Designing a nanobody against a HicA family toxin

The nanobody covers a strand-and-loop surface of a type II toxin-antitoxin system HicA family toxin, where nonpolar and aromatic side chains lie among charged ones.

Target sequence: MRRKKYTKIPAISGKKLIRLLKKDGWNRARNTSDGMCLKKKVGNRIRVTYIDNTSKSLPIGTLMAILSDKQTGLGKKGLLELINRYGL

Starting nanobody: QVQLVESGGGLVQAGGSLRLSCAASGFTSRPIIVHWYRQAPGKEREWVAAIFVDGGDTHYADSVKGRFTISRDNAKNTVYLQMNSLKPEDTAVYYCNVNAVTPSLRLPQYWGQGTQVTVSS

Numbering is sequential along each chain, and residues belong to the nanobody unless marked as the target's. All structures and binding changes here come from a model's predictions, not from measurement. Each mutant is made from, and compared with, the best design so far, called the incumbent.

Problem. What do L107F and Q109G, both in CDR3, do?

Solution. Predicted binding is greatly improved, and the mutant becomes the incumbent. F107 keeps leucine's contacts with target V48, T49 and Q71 and adds target Y50, while G109 gives up a hydrogen bond to the target K70 backbone. The broader aromatic face plausibly fits this patch better, though neither mutation is tested alone.

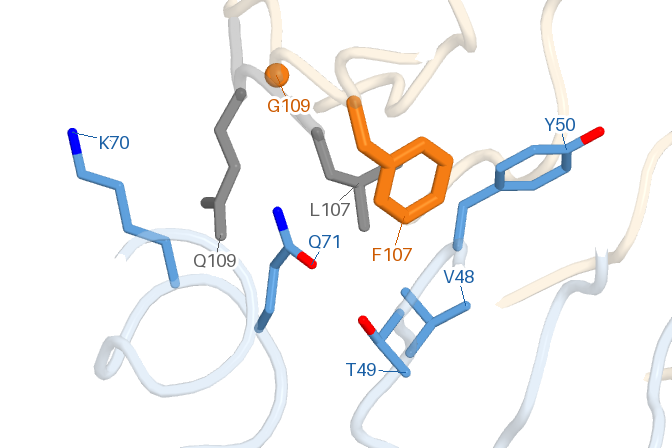
L107F and Q109G near target V48, T49, Y50, K70 and Q71, with old side chains gray, new ones orange and target residues blue. In every panel, a dashed line is a polar contact in that particular model; the description keeps to bonds found in a majority of the models.

Problem. How does R30E in CDR1 fare with V101A in CDR3?

Solution. The mutant ranks far worse, and the model cannot place it reliably. In the incumbent, R30 forms a salt bridge with target D34 and a hydrogen bond with target Y50, against which V101 also rests. Either the charge reversal or the smaller side chain could be responsible.

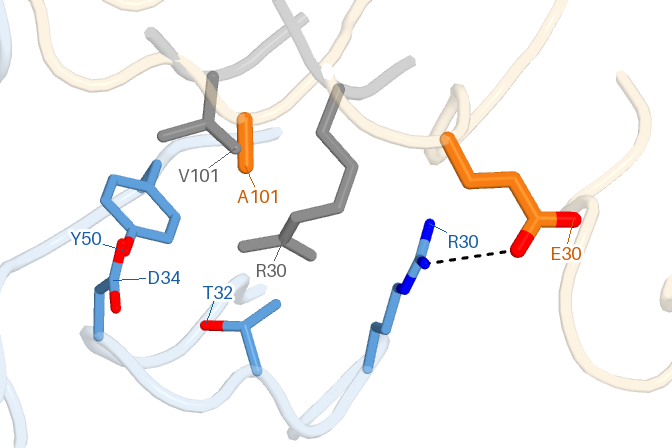
R30E and V101A with target R30, T32, D34 and Y50.

Problem. What follows from P31A and I32L in CDR1, plus F107Y?

Solution. Predicted binding is sharply reduced, and the docking becomes uncertain. The incumbent's P31 grazes target R30, and I32 lies against target R30 and C37. Tyrosine adds a hydroxyl that the site around F107 may not accommodate, but the CDR1 mutations could also reshape their loop.

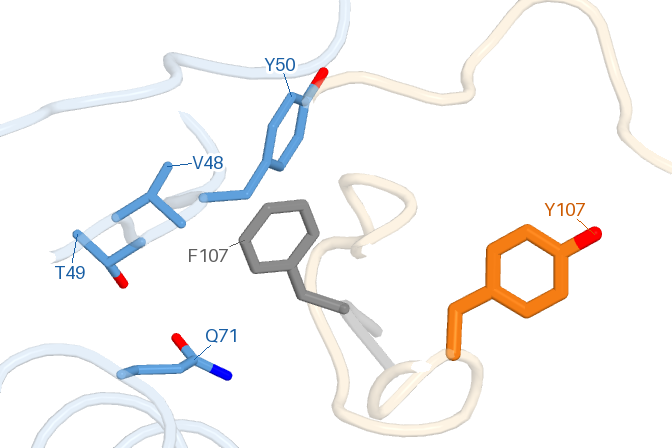
F107Y laid onto the earlier design's pose, beside target V48, T49, Y50 and Q71.

Problem. What about A50M in CDR2, with L105K and F107Y in CDR3?

Solution. The combination is computed to be highly unfavorable, with no dependable binding geometry. Methionine adds bulk where A50 brushes target I46, and lysine adds charge where L105 meets target D52. The recurring F107Y is a suspect, though it is not isolated.

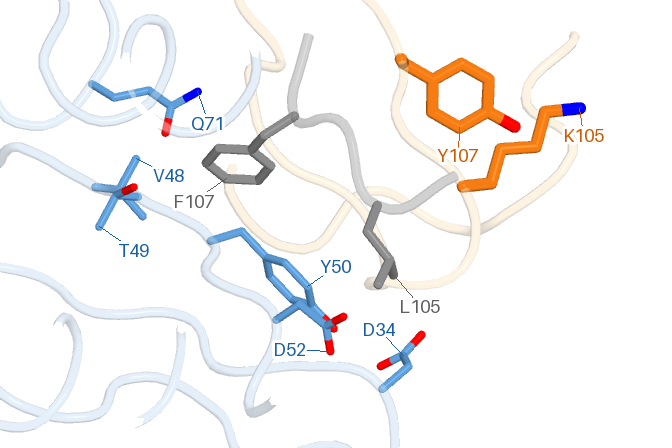
F107Y and L105K laid onto the earlier design's pose, near target V48, Y50, D52 and Q71.

Problem. How does I33P in CDR1 do alongside F107I?

Solution. This mutant ranks far worse and lacks a trustworthy pose. I33 and F107 both lean on target V48 in the incumbent. Proline restricts the backbone and isoleucine lacks a flat ring, so either may disturb that packing.

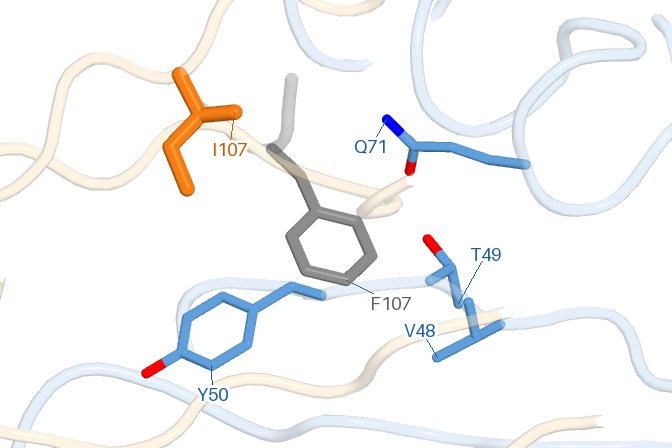
F107I laid onto the earlier design's pose, with target V48, T49, Y50 and Q71.

Problem. What happens with P31I in CDR1 and N99W and L105K in CDR3?

Solution. Predicted binding is improved, and all three mutations are carried forward. N99 only skims target V48, whereas the large ring of W99 reaches target K70 and Q71. K105 adds a salt bridge to the existing contact with target D52 and packs against target Y50. I31 makes no lasting contact, and I32 and F107 loosen from target C37 and Q71, respectively. The added CDR3 contacts probably outweigh these losses.

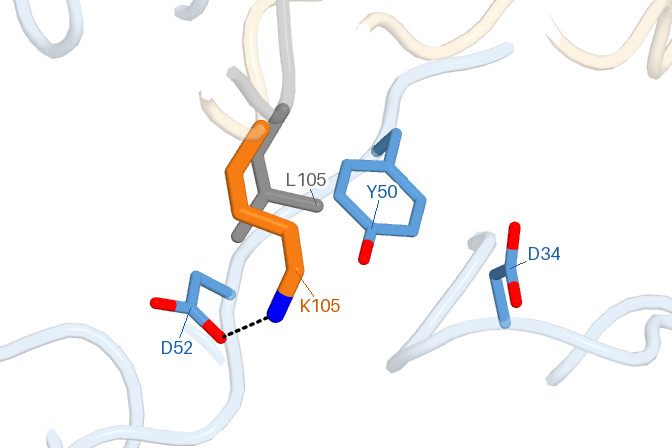
L105K beside target D34, Y50 and D52.

Problem. What is the effect of R106E and P108V in CDR3?

Solution. The mutant ranks better and takes over as incumbent. Neither position touches the target steadily before or after, so direct contacts do not explain the gain. Elsewhere, F107 regains target Q71 and D54 forms a hydrogen bond to the target S33 backbone, perhaps because a reshaped loop seats the nanobody differently.

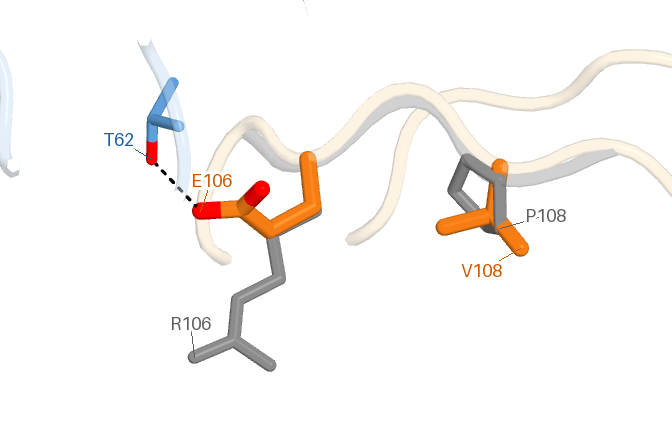
R106E and P108V with target T62.

Problem. What do the CDR3 reversions K105L and E106R do?

Solution. Predicted binding is essentially unchanged, so the incumbent stays. L105 keeps target D52 but loses target Y50, position 106 remains unengaged, and D54 loses its backbone hydrogen bond. Unless the reversions offset each other, the earlier gains probably owe more to the mutations that accompanied K105 and E106.

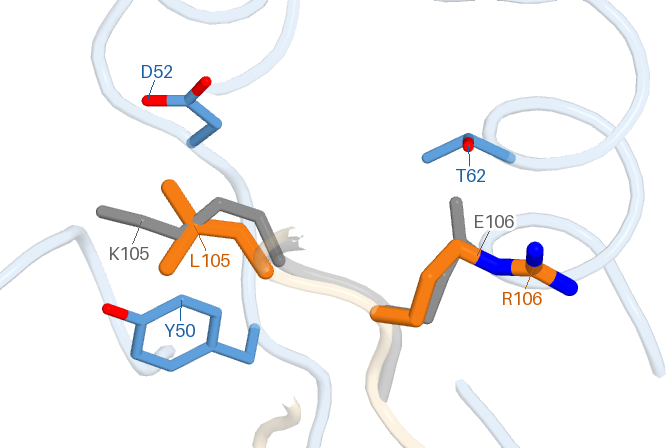
K105L and E106R near target Y50, D52 and T62.

Problem. How do I32L, F107Y and the CDR2 mutation F52R fare together?

Solution. They are computed to be very unfavorable, leaving the complex poorly defined. The incumbent's F52 covers target A29, K39 and V48, so arginine would bring positive charge beside a lysine and nonpolar groups. I32L and F107Y, both seen in earlier large losses, may also contribute.

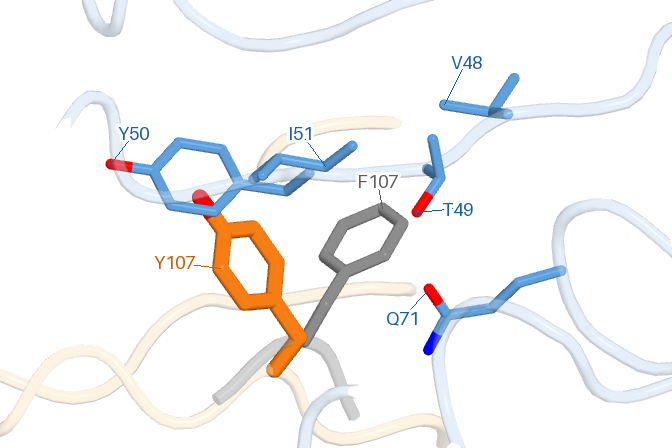
F107Y laid onto the earlier design's pose, among target V48, T49, Y50, I51 and Q71.

Problem. What results from R30E in CDR1 with D57H in CDR2?

Solution. Predicted binding is much reduced. E30 pairs with target R30, abandoning arginine's links to target S33 and D34, while H57 loses the salt bridge to target K39. K105 also shifts from target Y50 and D52 to target D34. The new charge pairs apparently cannot replace the original arrangement.

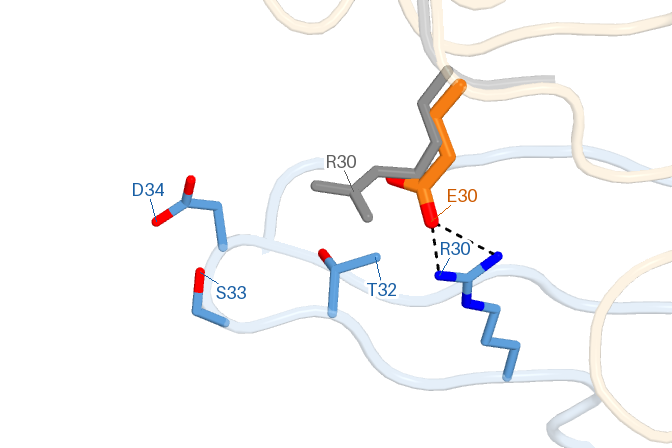
R30E with target R30, T32, S33 and D34.

Problem. What about D54E in CDR2 with F107N in CDR3?

Solution. The mutant ranks far worse. N107 forms hydrogen bonds to target Q71 and the target Y50 backbone, but no longer covers target V48 and T49. The longer E54 moves from target T32 to N31, still bonding to target S33. Polar bonds seem a poor exchange for the ring's packing.

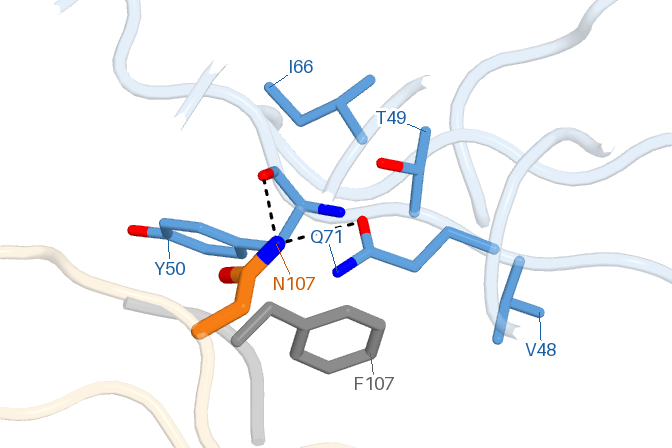
F107N among target V48, T49, Y50, I66 and Q71.

Problem. How does F52H in CDR2 do with E106D in CDR3?

Solution. The pair is computed to be strongly unfavorable. Smaller and more polar than phenylalanine, H52 loses target V48 and only brushes target A29, C37 and K39. D106 gains a hydrogen bond to target T62, while K105 leaves target Y50. Weaker packing at position 52 is a likely cause.

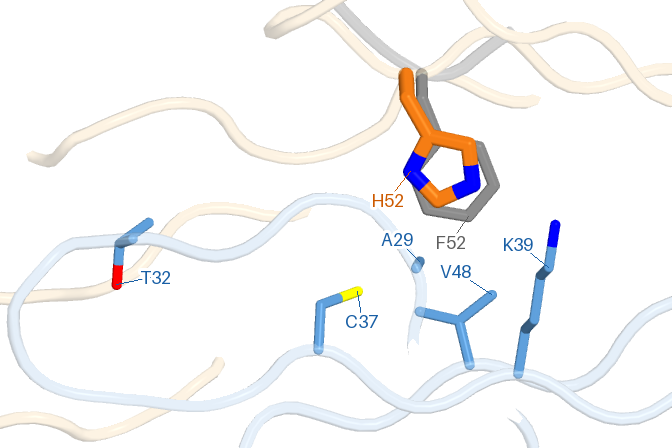
F52H near target A29, C37, K39 and V48.

Problem. What do I32T, G55S and V101L, one in each CDR, do?

Solution. Predicted binding is reduced. T32 still grazes target C37, S55 loses glycine's light touch on target N31, and L101 retains target Y50. The indirect changes may matter more: R30 loses its salt bridge to target D34 and approaches the like-charged target R30, which D54 now pairs with after leaving target S33.

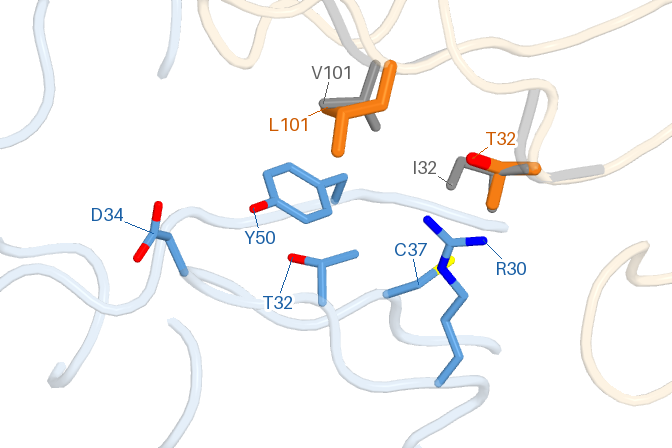
V101L and I32T with target R30, D34, C37 and Y50.

Problem. What follows from G55L in CDR2 and F107G in CDR3?

Solution. This mutant ranks much worse. L55 gains packing against target A29 and R30, but G107, lacking a side chain, keeps none of phenylalanine's steady contacts. W99 also loses target K70. Emptying the space at position 107 probably costs more than leucine supplies.

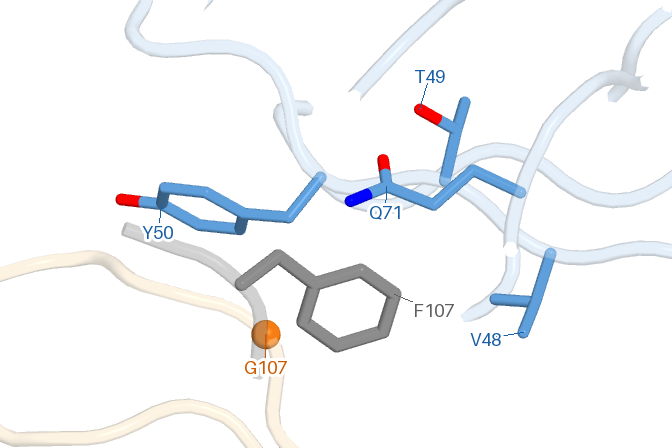
F107G beside target V48, T49, Y50 and Q71.

Problem. How do I32S and H35Y, both in CDR1, fare?

Solution. They are computed to be unfavorable. S32 loses isoleucine's light contacts with target D34 and C37, and Y35 extends from target I46 to R47 and V48 without packing firmly. As in the I32T mutant, R30 loses its salt bridge, suggesting that I32 helps position it.

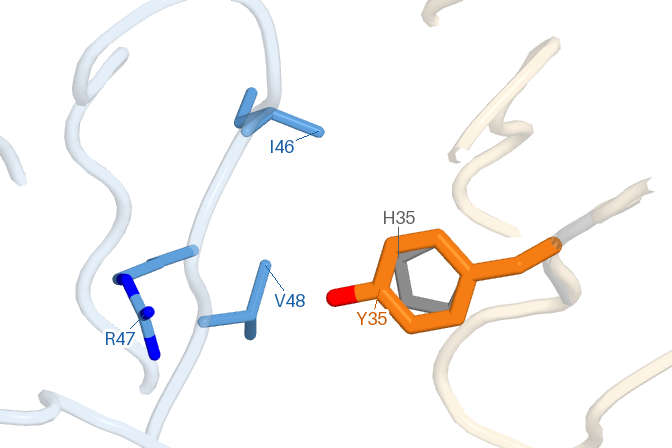
H35Y with target I46, R47 and V48.

Problem. What is the effect of D54Y in CDR2 and W99Y in CDR3?

Solution. The mutant ranks worse. Y54 merely grazes target R30, giving up aspartate's hold on target T32 and S33. Y99 loses target Q71 and hardly reaches target K70, perhaps because its ring is smaller than tryptophan's.

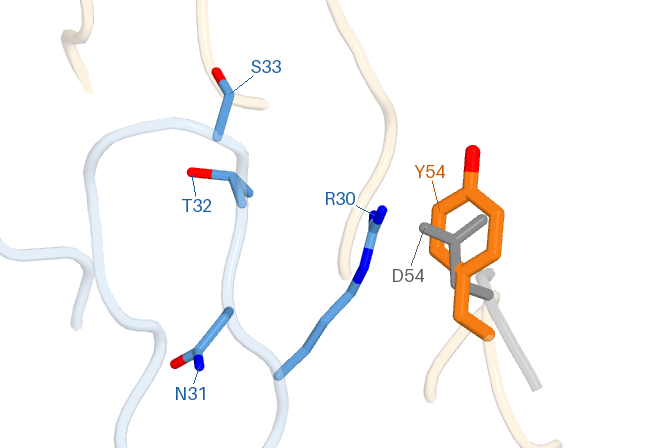
D54Y near target R30, N31, T32 and S33.

The best design overall carries P31I, N99W, L105K, R106E, F107, P108V and Q109G, with F107 coming from L107F. It ranks far better than the start and has a confidently predicted interface.

Final nanobody: QVQLVESGGGLVQAGGSLRLSCAASGFTSRIIIVHWYRQAPGKEREWVAAIFVDGGDTHYADSVKGRFTISRDNAKNTVYLQMNSLKPEDTAVYYCNVWAVTPSKEFVGYWGQGTQVTVSS

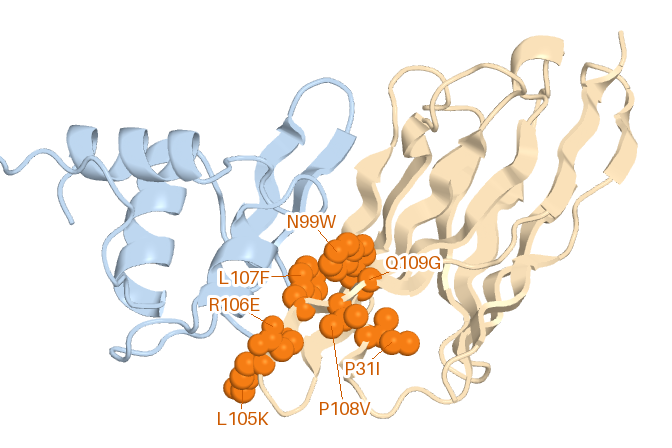
The final complex, with the target pale blue, the nanobody pale orange and side chains that differ from the start as orange spheres.

Although the mutations always come in combinations, the predictions favor an aromatic core: F107 over target V48, T49, Y50 and Q71, F52 against target A29, K39 and V48, and W99 reaching target K70 and Q71. Nonpolar I33 and V101 support it at target V48 and Y50, while framework W47 and CDR2 H59 rest on target I46.

Around this core, they favor positive R30 facing target D34, negative D57 facing target K39, and the short D54 beside the target S33 backbone, with isoleucine kept at 32. Position 105 appears to accept lysine or leucine. The changes to avoid, on this computed evidence, are reversing the charge at 30, putting polar side chains at 52, and replacing F107, even with tyrosine.